Side-chain swaps in a nanobody modelled against a Hyphomonas DUF2314 protein

The starting design was a nanobody (VHH) of 123 residues, which sat with its CDR2 and CDR3 loops across the strands and neighbouring loops of its target, a DUF2314 domain-containing protein from Hyphomonas. All structures and changes in binding described here were computed, and none was measured. Residues are numbered sequentially along each chain, without an antibody numbering scheme.

Target sequence: MKADRLYDAFRRRFGRWWIVPPGEDLEPGEEFTPLTHSELSRLKPGDYAYLTFKGWPKGRIYYWEHLWVRVTGIDGNAVTGELASDPDDLPQLRWRQKITFRLSDIIEFGPGMPDP

Starting nanobody: QVQLVESGGGLVQAGGSLRLSCAASESIISTYAIGWFRQAPGPEREFVATIGGFTGKLYYRNSVKGRFTISRDNAKNTVYLQMNNMKPEDTAVYYCAANSGFIGSGSVKPDYWGQGTQVTVSS

Structure prediction before any mutation:
């Protein structure tokens, strides 16, 4: 629709995005146990990390998205990588965009990502 | 496409046990999060339990903790939900679901759903 295209064009040019820690999207009665330091110590460059992204203005379809990021570097608790998923409702992000985040932001990780 | 097939549903008396199985048509249970949801008449579908694909991290709805156990067998491409000490409020259609990375009640819609299996707990 034309209105949808204008909204996404605005979001692409002026929109913001950020990563939120795990557990901020839980419903009452749910528990999320974050990955432990021991589990996270196995993360290495080339692995894929699953993160929660939010944006402003709000998405037309989703309030937030979980997206995979391919890890390219790790420095203490700071992680750098490249966006490996195509967002459905975050036009301000693009494939292969550089993403900086923290180990504590990671919901899930492994040597590959599921094929979308 | 990935297909998920549930089995193991049925009728059980309160306090009894059932084990549900979710077999995947492809070898995805080590890379996808696999979870169980249930839907009773009237209420919305609710999250029950999940197991993370790569990490195997376990996640439970509080009302089933200590009674239900989720597990997986990678060789069989199957995830299990062991339901013990069952109560009438556990009566529902149970659905297996798969998603890249994470499943919970507040998550985005899962990528794949099974057809569901009826579980009925008589008092």
């Amino acid at each position: 629709m034309k209105a949808d295209r204008l909204y996404d064009a605005f979001r692409r040019r002026f929109g913001r995005w950020w990563i939120v820690p795990p557990g901020e999207d839980l419903e009452p009665g749910e528990e999320f146990t974050p990955l432990t330091h021991s589990e996270l110590s196995r993360l290495k460059p080339g692995d894929y990390a699953y993160l929660t992204f939010k944006g402003w203005p709000k998405g037309r379809i989703y309030y937030w998205e979980h997206l995979w990021v391919r890890v390219t570097g790790i420095d203490g608790n700071a992680v750098t990588g490249e966006l490996a998923s195509d967002p459905d409702d975050l036009p301000q992000l693009r494939w292969r965009q550089k993403i900086t985040f923290r180990l504590s932001d990671i919901i899930e990780f492994g040597p590959g990502m599921p094929d979308p | 496409q990935v297909q998920l097939v549930e089995s193991g549903g049925g009728l059980v008396q309160a306090g009894g046990s059932l084990r549900l199985s979710c077999a995947a048509s492809e070898s995805i249970i080590s890379t996808y999060a696999i979870g169980w949801f249930r839907q009773a008449p009237g209420p919305e579908r609710e999250f029950v339990a999940t197991i993370g694909g790569f990490t195997g991290k376990l996640y439970y709805r509080n009302s089933v903790k200590g009674r239900f156990t989720i597990s997986r067998d990678n060789a069989k491409n199957t995830v299990y939900l062991q339901m013990n000490n069952m109560k009438p409020e556990d009566t529902a259609v149970y659905y297996c679901a798969a998603n890249s990375g994470f499943i919970g009640s507040g998550s985005v819609k899962p990528d794949y759903w099974g057809q569901g299996t009826q579980v009925t707990v008589s008092s």

In CDR2, F54 lay against target W68 and the stretch from E108 to P114, T55 hydrogen-bonded to target E108, and K57 formed a salt bridge with target E39. In CDR3, F102 rested among target F32, Y50, H66 and I107. CDR1 and the framework made further contacts. Each mutant was built from, and compared with, the reference: the best design so far, initially this one.

The combination T31H+Y32F+F54T weakened predicted binding. The mutant could not be placed reliably on the target. In CDR1, T31 had only grazed target P114, while Y32 had hydrogen-bonded to the backbone of target D115. Losing the broadly packed F54 ring was a plausible cause, although the swaps were not separated.

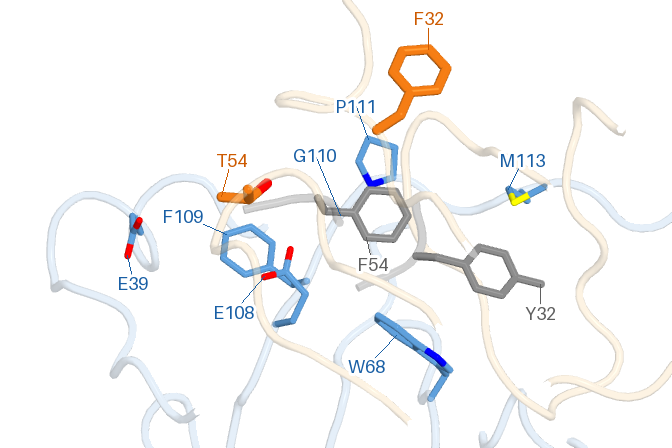
F54T and Y32F near target W68 and E108 to P111, with old side chains in gray, new ones in orange and target residues in blue. Dashes in these pictures mark polar contacts in a single prediction; the text counts only contacts that most of the models share.

With G101T, predicted binding went down. This CDR3 glycine had lain just within reach of target Y50, W68 and E108. A branched side chain may have crowded them or strained the loop, but no dependable pose emerged to show this.

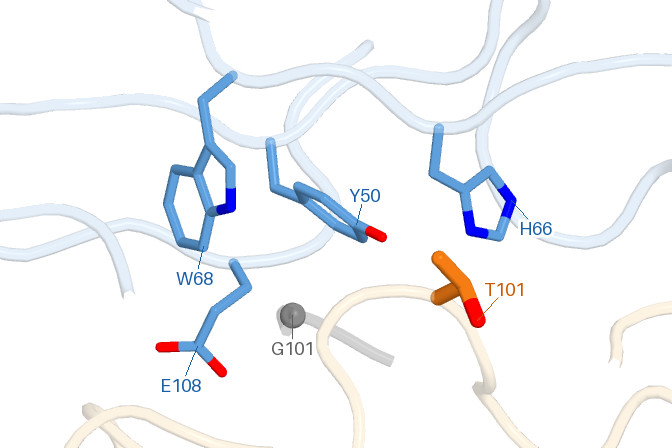
G101T laid onto the earlier design's pose, with target Y50, H66, W68 and E108.

Given Y59E+N99E+S100P, the mutant was expected to fall short of the reference. Its position on the target was uncertain. Y59 in CDR2 had leaned on target F32, and in CDR3, N99 had brushed target Y50 while the S100 backbone hydrogen-bonded to it. Two added carboxylates may have suited this acidic surface poorly, and proline restricts the backbone.

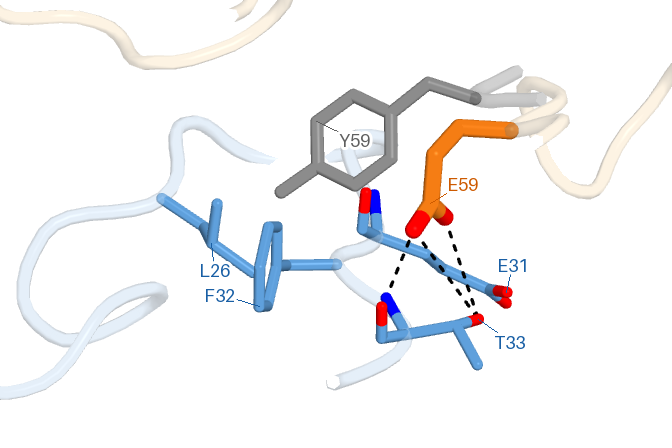
Y59E with target L26, E31, F32 and T33.

Set against the reference, Y32H was about equal in predicted binding and was not kept. Histidine still lay against target P114 but lacked the hydrogen bond to the target D115 backbone, suggesting that this bond mattered little.

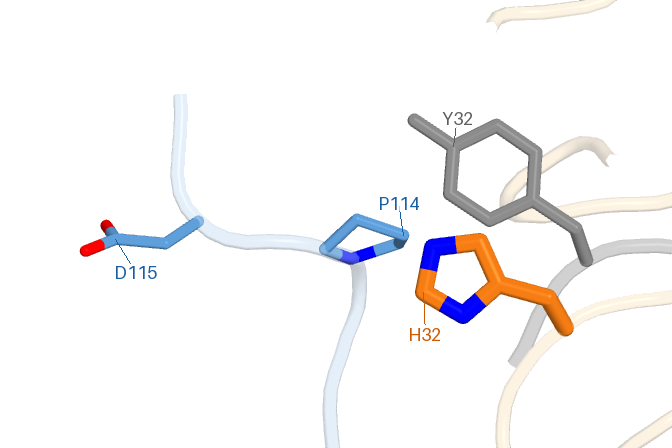
Y32H beside target P114 and D115.

The CDR3 swap S105R weakened computed binding. Serine had touched target E27 and hydrogen-bonded to target E30 through backbone and side chain. Arginine complements those acids in charge, but perhaps could not reproduce such close bonding; its placement remained unresolved.

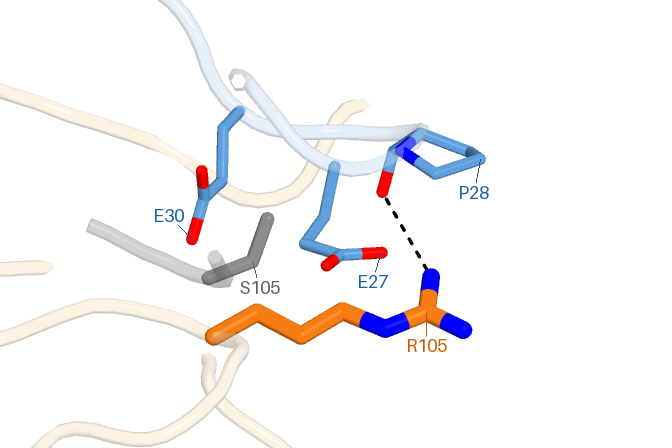
S105R with target E27, P28 and E30.

Predicted binding dropped with Y32K+S100A+V108L. Y32 and S100 had both touched target P114, and V108 in CDR3 had rested on target W64. The swaps removed a ring and a hydroxyl and lengthened a hydrophobic side chain, but without a trustworthy pose the loss could not be traced.

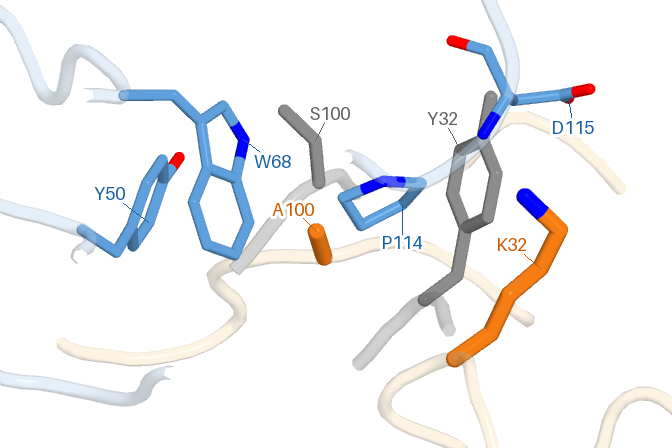
S100A and Y32K with target Y50, W68, P114 and D115.

Carrying G53I, the nanobody was expected to bind less well than the reference. G53 had skimmed target E108 and directly preceded F54 and T55. Isoleucine may have distorted this part of CDR2, although the model settled on no clear arrangement.

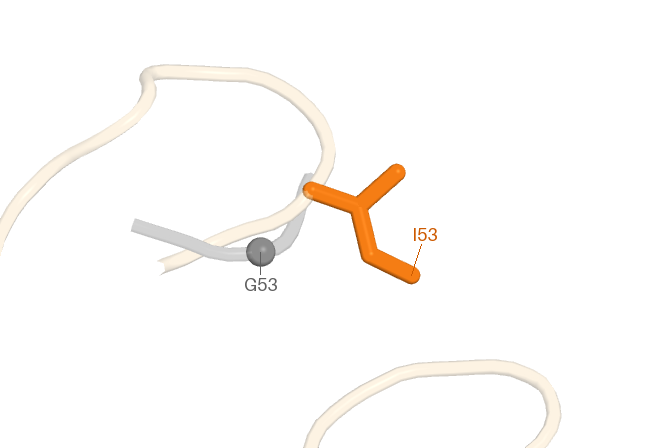
G53I, with no target residue close enough to be drawn.

The G106S mutant was superior in predicted binding and became the reference. Where the CDR3 glycine had hardly reached target E27 and E30, serine packed against the first and hydrogen-bonded to the second through backbone and side chain. A small hydroxyl donor appeared to suit this acidic loop. In CDR2, the G53 backbone replaced T55 in bonding to target E108, and Y59 gained a bond to the target T33 backbone.

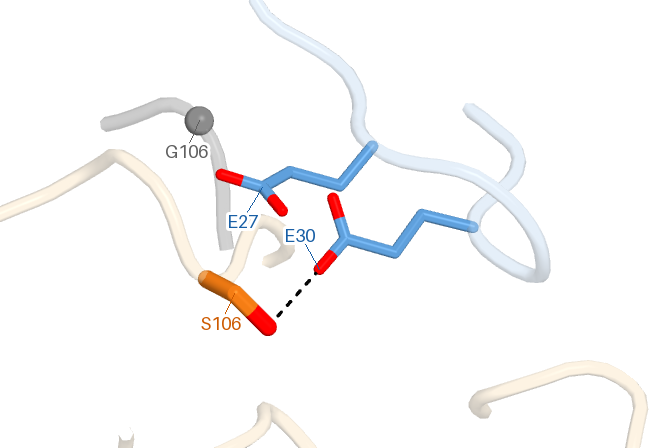
G106S with target E27 and E30, the old binder laid onto the new pose.

The swaps Y59L+S105G+S107A greatly weakened predicted binding. No reliable complex was obtained. Y59 had been bonded to the target T33 backbone, S105 and S107 to the target D25 backbone, and S105 also to target E30. Each swap removed a hydroxyl, so lost hydrogen bonding was a likely explanation.

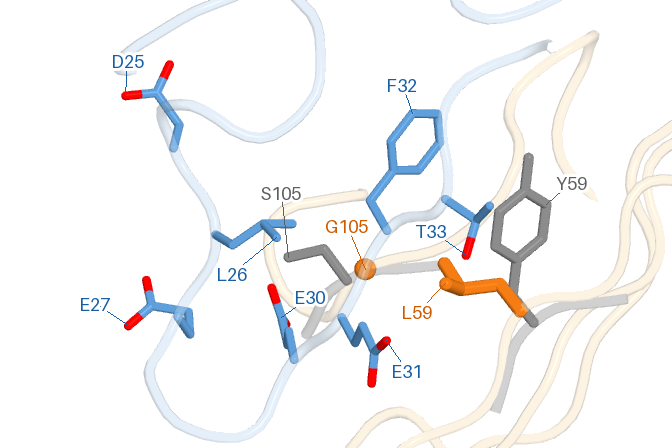
Y59L and S105G with target D25, E27, E30, F32 and T33.

With Y59Q+F102Y, predicted binding rose sharply, and both swaps were carried forward. Glutamine retained the contacts with target F32 and T33, including the hydrogen bond. Tyrosine kept a ring among target F32, Y50 and I107 and also reached target H66, while T55 recovered its bonds to target E108. Better filling of this largely aromatic patch may have helped, but the pair did not reveal either swap's share.

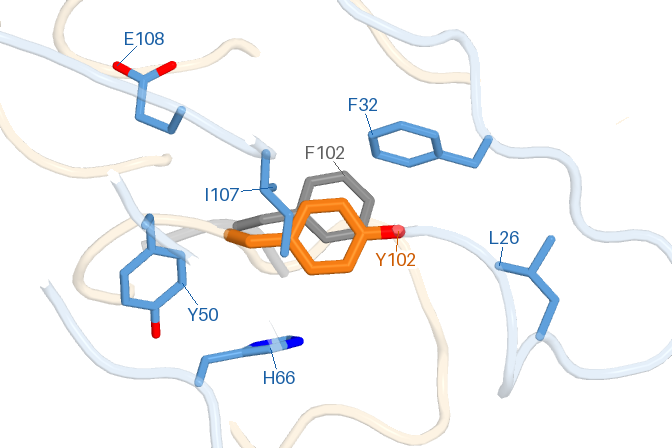
F102Y among target F32, Y50, H66 and I107.

Given I29V+Y32H+G52A, the mutant was expected to surpass the reference, and it took its place. Position 29 in CDR1 made no lasting contact with either side chain, and A52 in CDR2 only grazed target E108, as glycine had. H32 kept target P114, but it lost target P116, as did binder V2, S27 and I28. These contacts did not explain the gain.

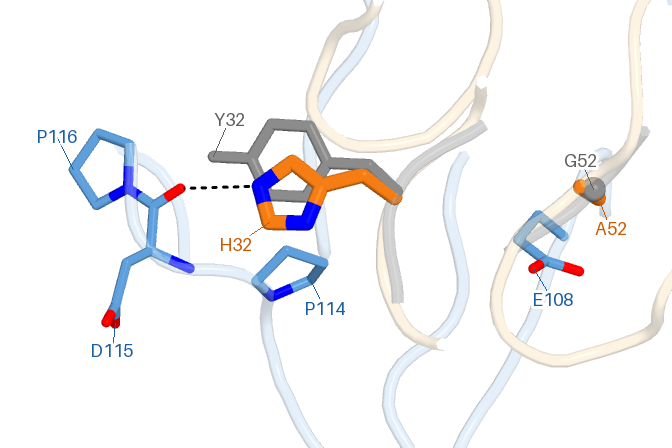
Y32H and G52A with target E108, P114, D115 and P116.

Compared with this reference, T55Y was far inferior in modelled binding. Threonine had fitted against target L35, E108 and F109, bonding to E108 through backbone and side chain. Tyrosine touched only target R42 and F109, and the backbones of G53 and F54 also lost their bonds to target E108. The bulky ring appeared to push CDR2 off the target strand.

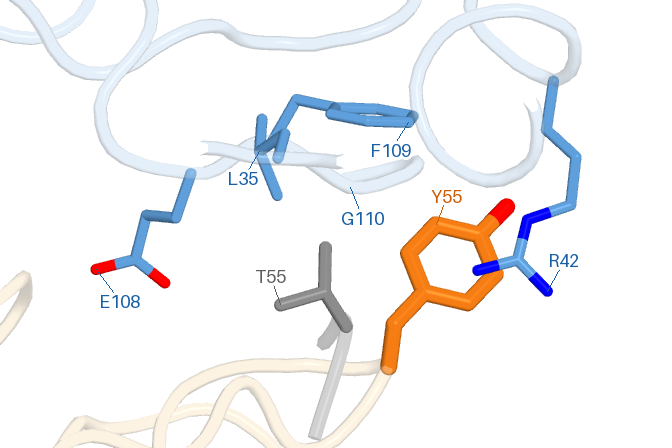
T55Y with target L35, R42, E108 and F109.

The swap H32R roughly preserved predicted binding and was not adopted. Arginine lay against target P114 as histidine had, forming no salt bridge with nearby target D115. Elsewhere, S100 gained contact with target Y50 and F54 lost target P114. Position 32 thus seemed fairly tolerant.

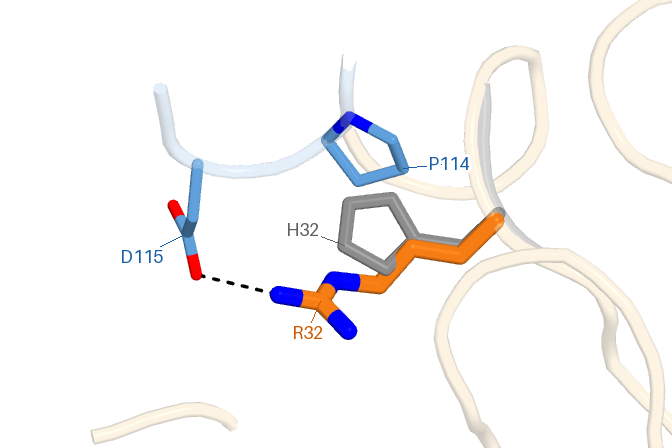
H32R beside target P114 and D115.

Computed binding fell steeply with K57R+Y102F+P110A. K57 had paired with target E39 and bonded to the target P34 backbone, Y102 had occupied the aromatic patch, and P110 in CDR3 had made no persistent contact. The mutant's pose was doubtful, leaving the bulkier cation, the missing hydroxyl and a looser loop all possible causes.

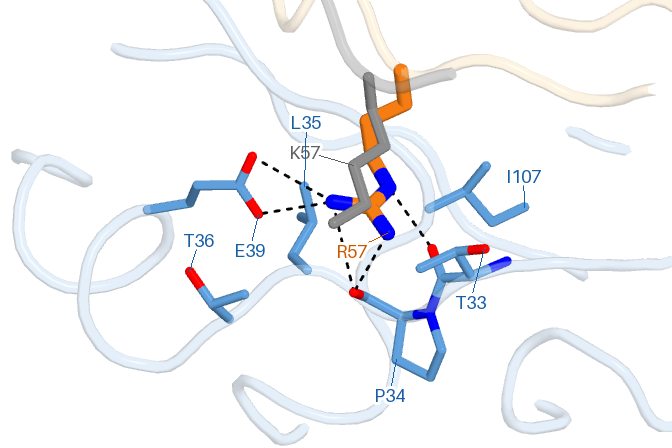
K57R with target T33, P34, L35 and E39.

With F54H+S105R+V108Y, the nanobody was expected to fall far short of the reference. H54 still bonded to target E108 and added a bond to the target G112 backbone, but lost packing against target W68, P111 and P114. R105 formed a salt bridge with target E30, while Y108 left target W64. The new polar contacts apparently did not compensate for lost hydrophobic packing.

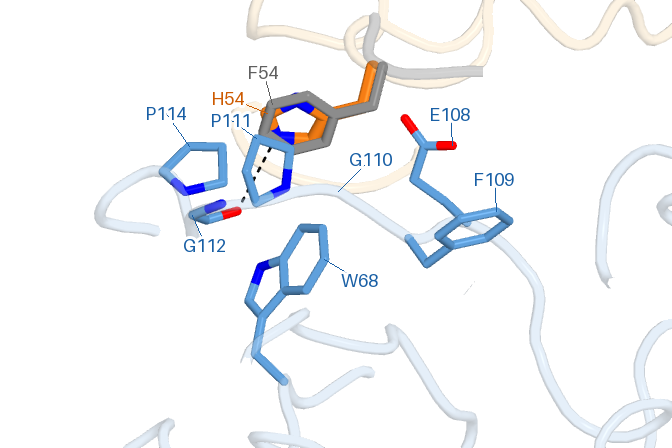
F54H with target W68, E108 to G112, and P114.

The A52V+Y102K mutant was much inferior in predicted binding. It had no well-defined pose. Valine added bulk close to target E108, and lysine replaced the ring among target F32, Y50, H66 and I107 with a flexible, charged chain. Either could have been responsible.

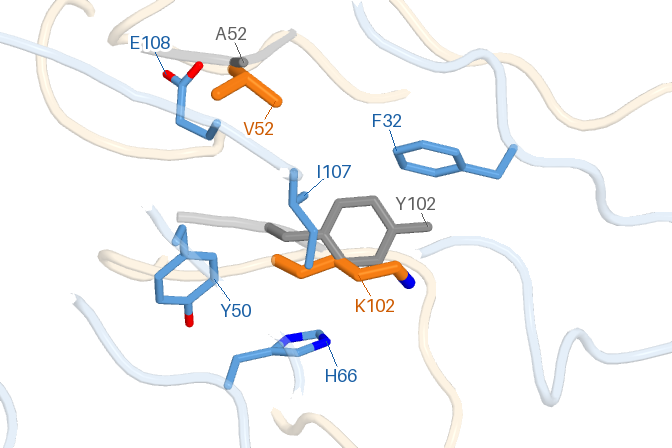
Y102K and A52V laid onto the earlier design's pose, with target F32, Y50, H66, I107 and E108.

Together, T55R+S100A+G101Q severely weakened modelled binding. The nanobody sat differently, with R55 abandoning target E108 for a salt bridge to target E39 and contacts with target F32, T33 and L35. A100 lost the serine's hydrogen bond to target W68, and Q101 lay against target P116, away from the glycine's former neighbours. The longer side chains may not have fitted the original arrangement.

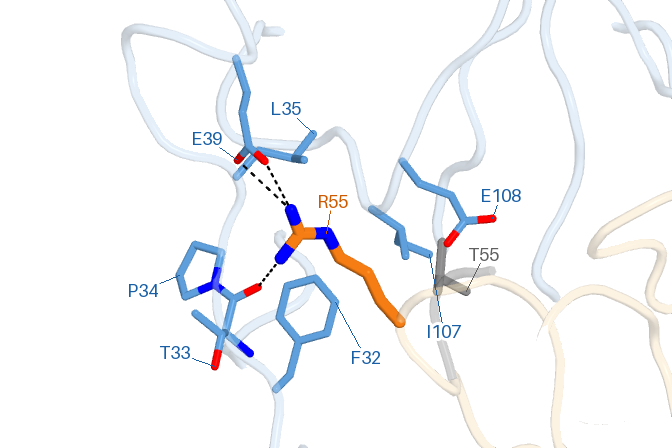
T55R with target F32, T33, L35, E39 and E108, the old binder laid onto the new pose.

On reversing an earlier swap with Q59Y, predicted binding went down. Tyrosine still touched target F32 and T33 but made no hydrogen bond to the T33 backbone; K57 also lost target L35, and framework R61 lost target G29. Glutamine therefore contributed in this background, perhaps because its flexible amide made that bond without disturbing its neighbours.

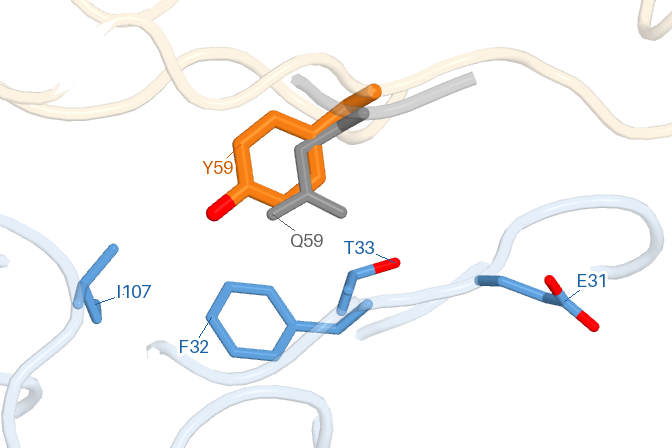
Q59Y with target E31, F32, T33 and I107.

Given H32R+T55Y+S100M, the mutant was expected to bind far less well than the reference. It could not be positioned with any certainty. The original residues had engaged target P114, E108 and W68, respectively. Since H32R alone had been neutral and T55Y alone very damaging, the tyrosine was the likeliest cause, with the effect of methionine unknown.

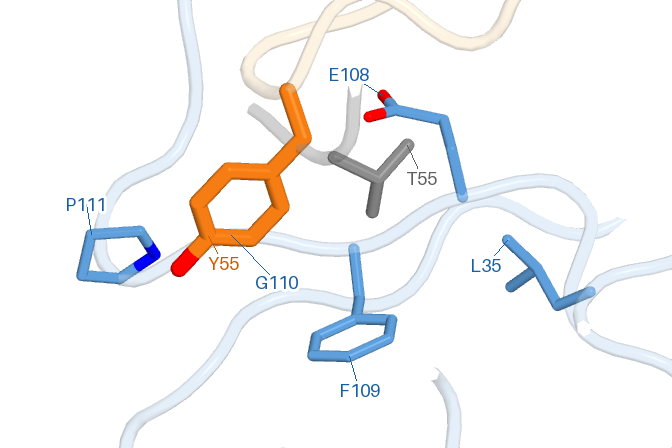
T55Y with target L35 and E108 to P111.

The best design overall carried I29V+Y32H+G52A+Y59Q+F102Y+G106S. It was predicted to bind far better than the starting nanobody, and its interface was modelled with confidence.

Final nanobody: QVQLVESGGGLVQAGGSLRLSCAASESIVSTHAIGWFRQAPGPEREFVATIAGFTGKLQYRNSVKGRFTISRDNAKNTVYLQMNNMKPEDTAVYYCAANSGYIGSSSVKPDYWGQGTQVTVSS

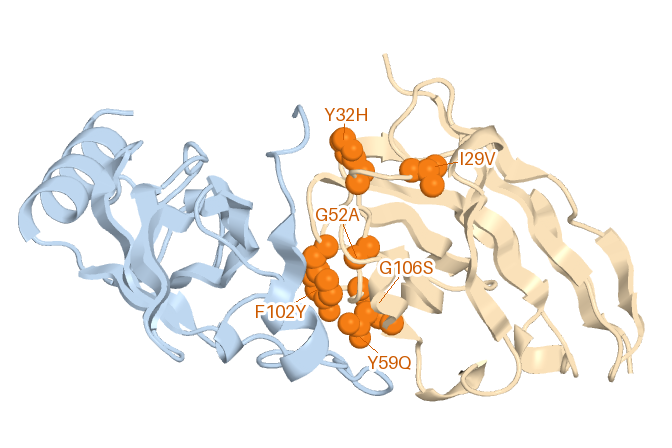
The whole final complex, with the target in pale blue, the binder in pale orange and side chains that differ from the start as orange spheres.

For this target, the predictions favored a CDR2 held close to target E108, with glycine at 53, phenylalanine at 54 spreading toward target W68 and P114, and a compact, hydrogen-bonding threonine at 55. Lysine at 57 paired with target E39, and glutamine at 59 bonded to the target T33 backbone. In CDR3, they favored glycine at 101, an aromatic ring at 102 among target F32, Y50, H66 and I107, and serines at 105 and 106 for target E30. S100 and V108 met target W68 and W64, while framework N62 and K65 held target G29 and E31. The support for 54, 57, 100, 102 and 108 came only from contacts and combined swaps. Position 32 accepted tyrosine, histidine or arginine.

The predictions argued against added bulk at 53, 55 and 101, against giving up the rings at 54 and 102, and against stripping hydroxyls from the CDR3 serines. Although the surface was acidic, no mutant that introduced arginine or lysine improved predicted binding; short hydrogen-bonding side chains and closely packed rings appeared to suit it better.